# A nanobody against a c-type cytochrome from Azoarcus taiwanensis

The starting design is a nanobody that meets the cytochrome with all three CDRs and part of its framework, across a surface of helices and loops. Every structure and every effect on binding described here comes from a prediction model, and none has been measured.

Target (possibly one domain of the full protein): MIAVGLSLPAAQAAEWLPTVFTFGASSAVAADIAKGEELAPRCVACHGAGGNSTIPKYPRLCGQHEEYLLKSMLAFRDGQRDDPEMAPQVMIYEDEDLAGLAAYFAAQKCE

Starting design: QVQLQESGGGLVQAGGSLRLSCAASGNRRDLRVLGWYRQAPGKEREFVAAITNNGNTNYADSVKGRFTISRDNAKNTVYLQMNSLKPEDTAVYYCASGNRKYWGQGTQVTVSS

Residues are numbered sequentially along each chain, without an antibody numbering scheme. In CDR1, R32 and V33 rest against the target's G79 and D78. CDR2 and framework F47 cover a nonpolar patch made of the target's P84, P88, M91 and I92, while binder N54 hydrogen-bonds to target D82. From CDR3, G98 and R100 reach the target's R77, and R100 extends to E94. Framework R45 and D61 form salt bridges with the target's E94 and R42, respectively.

Each trial mutates the nanobody and is compared with the parent, the best design up to that point.

## Trial 1: V33Y

V33 in CDR1 lies against the target's D78. Tyrosine here is predicted to weaken binding. It reaches the target's G79, A87 and M91 and hydrogen-bonds to D82 and the D83 backbone, but the nanobody shifts and R45 loses its salt bridge to target E94. The ring probably finds room only by disturbing the wider fit.

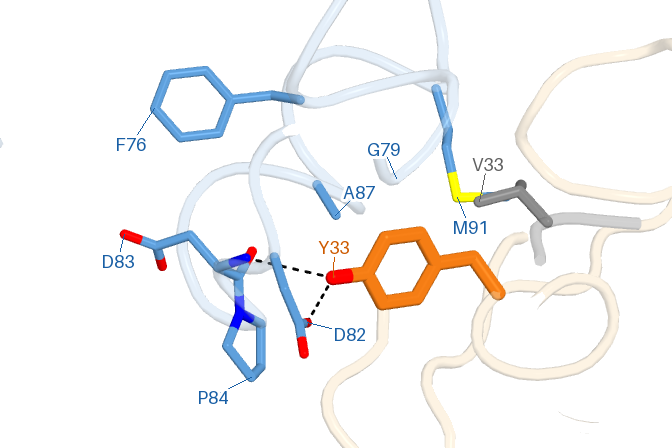
V33Y, with the old side chain in gray, the new one in orange and target residues including G79, D82, A87 and M91 in blue. Only one of the repeated predictions is pictured each time, with dashes for its possible hydrogen bonds; some don't hold up in repeat predictions, and the text doesn't count them.

## Trial 2: I51E

I51 in CDR2 only grazes the target's M91. The calculation favors glutamate, and I51E becomes the parent. The new side chain is just as peripheral, and neighboring T52 loses its contact with M91, so the contacts do not explain the gain.

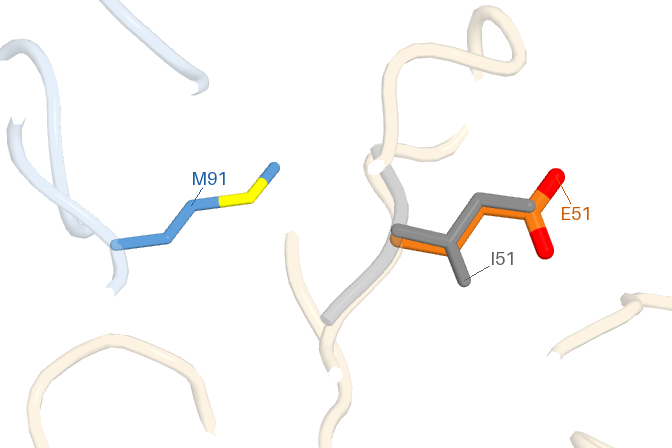
I51E beside the target's M91.

## Trial 3: N99Q

N99 in CDR3 brushes the target's R77 and D78. Lengthening it to glutamine is predicted to be deleterious. Q99 hydrogen-bonds to the target backbone at F76 and R81 and touches R77, G79, A87 and M91. However, the pose moves, and CDR2 loses both the N54 bond to target D82 and the N56 contact with P84. Those losses may outweigh the new interactions.

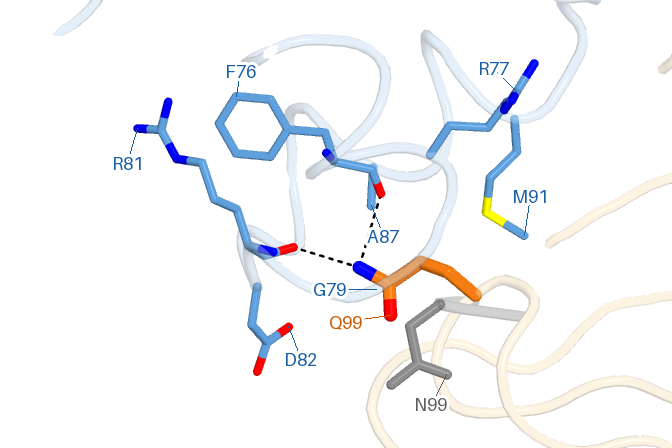
N99Q near target F76, R77, R81 and M91, with the old binder laid onto the new pose.

## Trial 4: N56I

N56 in CDR2 sits against P84, in a target loop. Isoleucine is predicted to strengthen binding, and the parent is now I51E/N56I. I56 keeps P84 and also reaches P88 in the adjoining helix. Proline rings offer a nonpolar surface, which likely suits a branched hydrocarbon better than an amide.

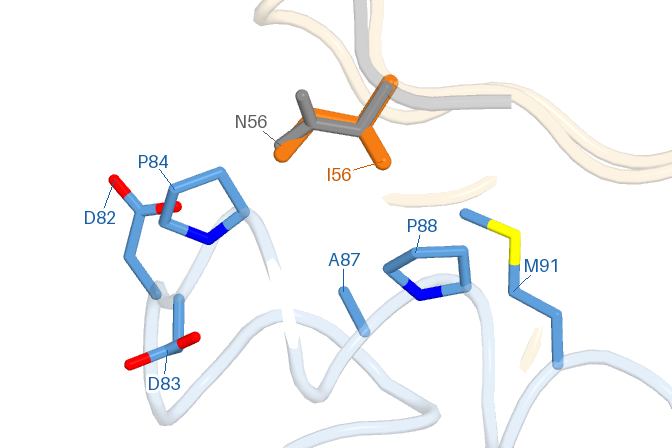
N56I with the target's P84, A87, P88 and M91.

## Trial 5: I56W

The parent's I56 spans the target's P84 and P88. Tryptophan in its place is disfavored by the calculation. It retains P84 but gives up P88, which suggests that a broad, flat ring fits the two prolines less well than a compact side chain.

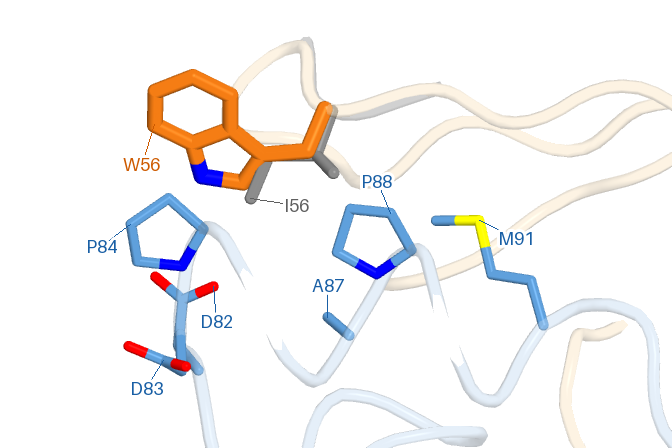
I56W near target P84, A87 and P88.

## Trial 6: V33W

This mutation places tryptophan at the CDR1 valine that touches the target's D78. It is predicted to be strongly deleterious. The model cannot place the variant reliably, so there are no new contacts to read. Crowding against the target is a plausible cause.

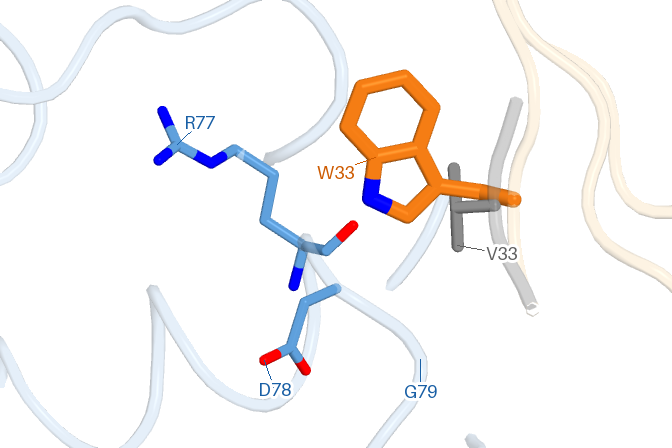
V33W laid onto the earlier design's pose, beside target R77, D78 and G79.

## Trial 7: R100G

R100 in CDR3 forms a salt bridge with the target's E94, hydrogen-bonds to the backbone of M91 and Y93, and lies along R77 despite their like charges. The calculation heavily disfavors glycine. No dependable binding mode emerges, probably because removing the side chain removes an anchor of the interface.

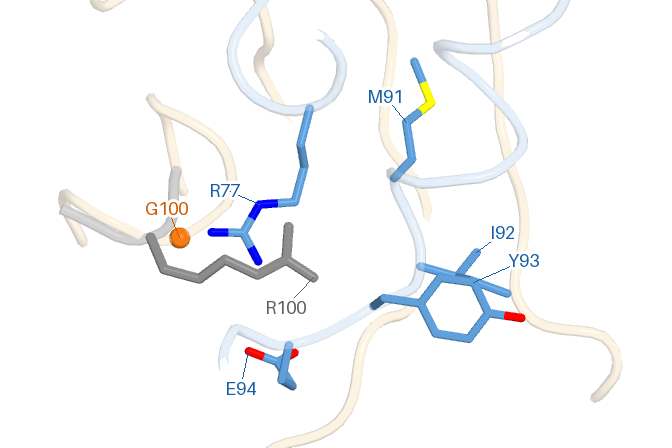
R100G laid onto the earlier design's pose, with target R77, M91, Y93 and E94.

## Trial 8: R100E

Glutamate reverses the charge of the same arginine, which sits between the target's R77 and E94. Binding is predicted to weaken sharply, and the placement is again uncertain. An acid might complement R77, but it would repel E94 and cannot donate hydrogen bonds to backbone carbonyls. Together with R100G, this suggests that arginine's polar interactions matter more than its repulsion from R77.

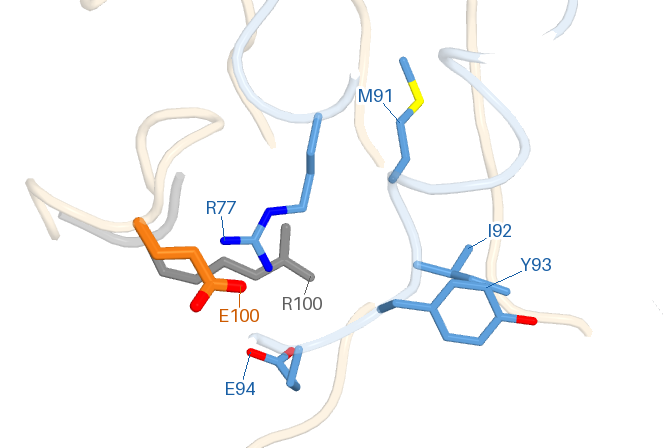
R100E laid onto the earlier design's pose, with target R77, M91, Y93 and E94.

## Trial 9: N99E

In the current parent, N99 rests against the target's D78. Glutamate is predicted to be highly deleterious, leaving no trustworthy pose. Since glutamine was also disfavored, extra length may be part of the problem, with a negative charge beside D78 likely adding to it.

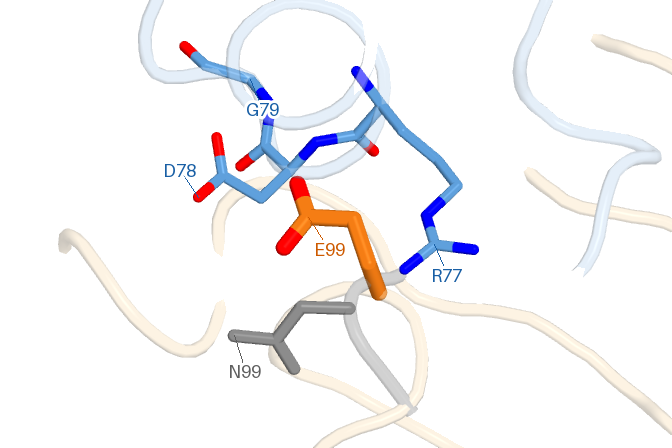
N99E laid onto the earlier design's pose, near target R77, D78 and G79.

## Trial 10: I56G

Glycine removes the CDR2 side chain that covers the target's P84 and P88. This is strongly disfavored by the calculation. G56 makes only glancing contact with P88 and M91, and binder V33 loses touch with target D78. Uncovering the prolines is the likely cost, perhaps compounded by a more flexible loop.

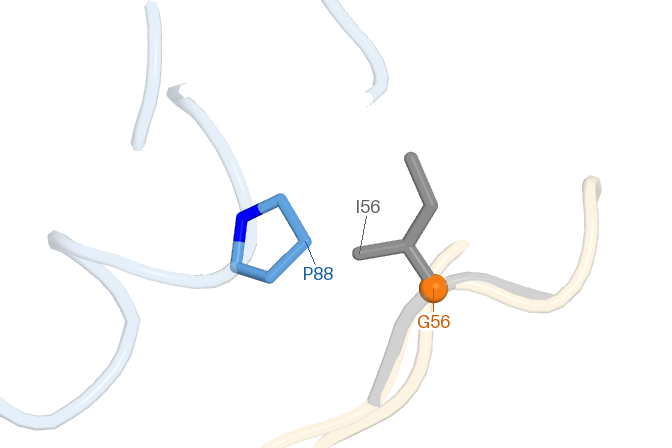
I56G near the target's P88, with the old binder laid onto the new pose.

## Trial 11: G98L

G98 in CDR3 hydrogen-bonds through its backbone to the target's R77 in the starting design. Leucine is predicted to weaken binding greatly. The model settles on no reliable arrangement. Glycine may permit a close approach or a backbone conformation that leucine cannot adopt.

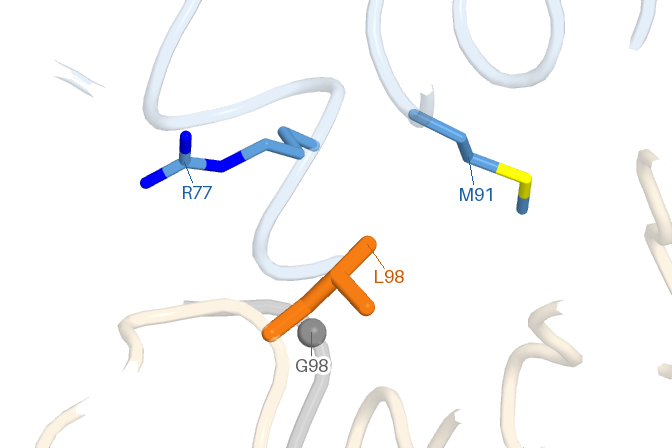
G98L with the target's R77 and M91.

## Trial 12: I56V

Valine shortens the isoleucine lying on the target's P84 and P88 by one carbon. The mutation is predicted to be neutral, and the parent keeps I56. V56 still touches both prolines, which appears to be what this position needs. Binder R45 loses its salt bridge to target E94 with no evident net cost.

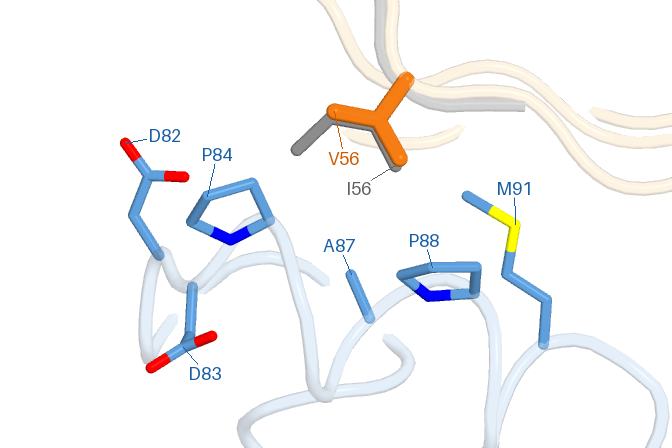
I56V against target P84, A87 and P88.

## Trial 13: E51Y

E51 in CDR2 has only marginal contact with the target's M91. The calculation disfavors tyrosine. Y51 makes no persistent contact with the target, while binder I56 gains A87 and N99 loses D78. As with I51E, direct contacts offer little explanation, and the effect may run through the shape of CDR2.

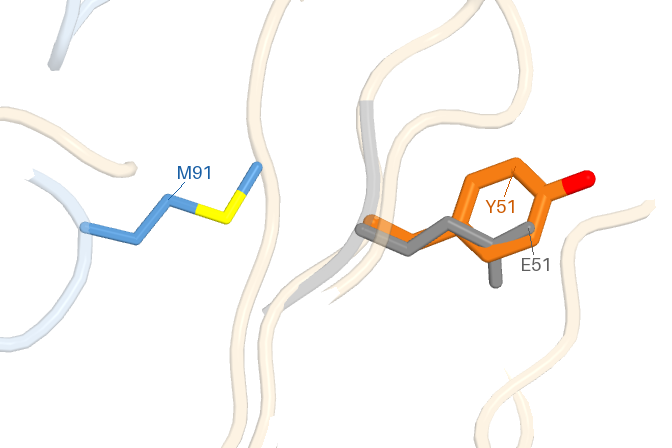
E51Y beside the target's M91.

## Trial 14: V33L

Leucine adds one carbon to the CDR1 valine next to the target's D78. A large weakening of binding is predicted. L33 touches the target's R77, D78 and M91, but the pose shifts, separating binder R32 from G79 and R100 from R77. Even a modest extension seems to disrupt the fit, although size alone does not explain why leucine fares so poorly.

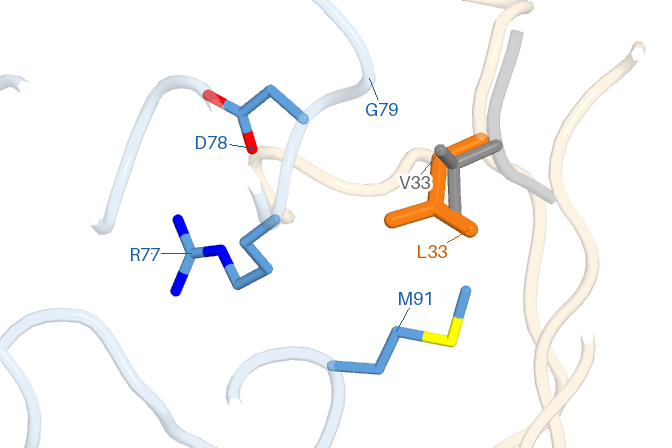
L33 replacing V33 near target R77, D78, G79 and M91.

## Trial 15: N58A

N58 in CDR2 contacts the target's P88 and M91 and hydrogen-bonds to the P88 backbone. Alanine is predicted to be beneficial, making I51E/N56I/N58A the parent. A58 keeps both contacts without the hydrogen bond. Binder T52 regains M91 and D61 re-forms its salt bridge to R42, while the R45–E94, A50–M91 and N99–D78 pairings between binder and target lapse. A methyl group may sit on this nonpolar helix face more easily than an amide that must shed water.

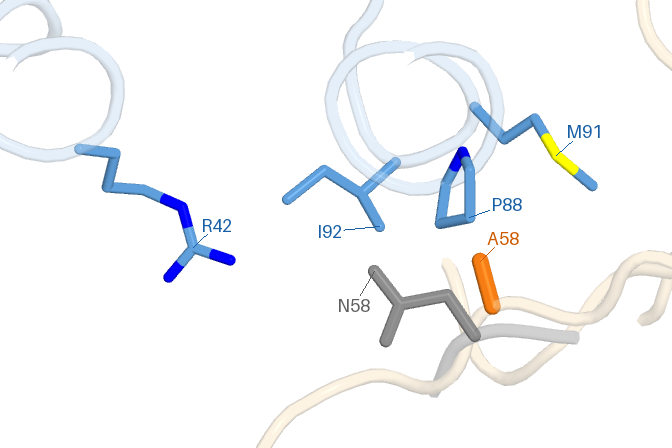
N58A with the target's R42, P88, M91 and I92.

## Trial 16: V33A

Alanine trims the CDR1 valine that rests on the target's D78. The calculation is essentially indifferent, so the parent retains V33. A33 still touches D78. Binder T52, N54 and I56 gain contacts with the target's G79, D82 and D83, respectively, while D61 loses its salt bridge to R42. The position appears to tolerate shrinking much better than growth.

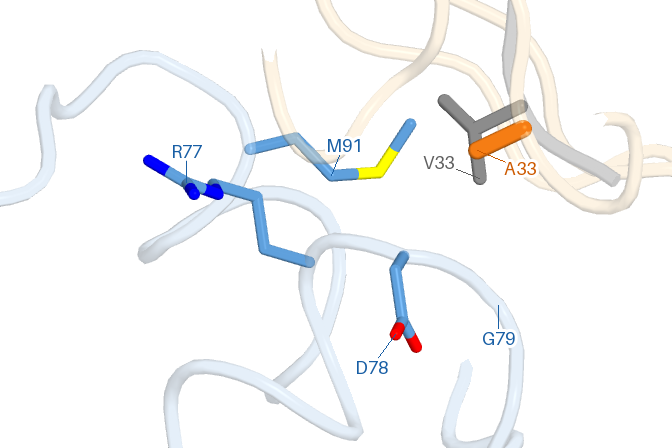
V33A near target R77, D78, G79 and M91.

## The resulting design

The best design overall is I51E/N56I/N58A, with all three mutations in CDR2. It is predicted to bind far more strongly than the starting design, and its interface is modelled with confidence.

Final design: QVQLQESGGGLVQAGGSLRLSCAASGNRRDLRVLGWYRQAPGKEREFVAAETNNGITAYADSVKGRFTISRDNAKNTVYLQMNSLKPEDTAVYYCASGNRKYWGQGTQVTVSS

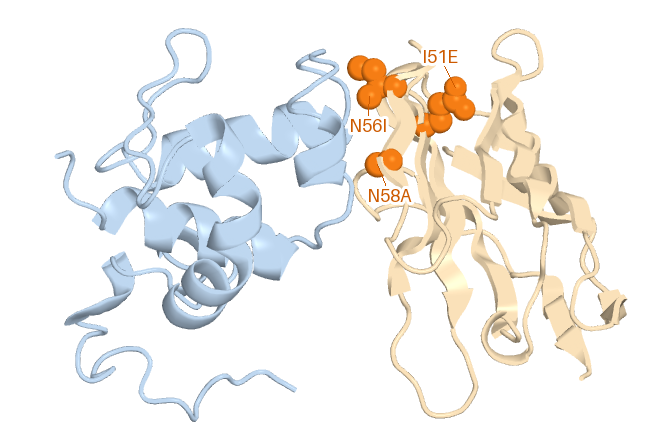
The final complex, with the target in pale blue, the binder in pale orange and the side chains that differ from the start as orange spheres.

## What the target wants from a binder

The predictions favor compact, nonpolar side chains over the target's P84, P88 and M91. Binder position 56 does best with isoleucine or valine, which span both prolines, whereas tryptophan and especially glycine are disfavored. At 58, alanine is preferred to asparagine despite the lost hydrogen bond. Glutamate is the favored residue of those tried at 51, for reasons the contacts leave open.

In CDR3, the calculation favors keeping R100 to engage the target's E94 and the backbone of M91 and Y93, along with glycine at 98 and asparagine at 99. In CDR1, position 33 does best as valine or alanine beside target D78. The final model also pairs binder R32 with D78, F47 with M91 and I92, T52 with M91, N54 with D82 and D61 with R42, though none of these binder positions was mutated.

The predictions argue against bulk at 33 or 98, a longer side chain at 99, and an acid at 99 or 100. Mutations that gained contacts while shifting the pose were all disfavored, so the calculation appears to reward a close fit in the existing pose over a longer reach.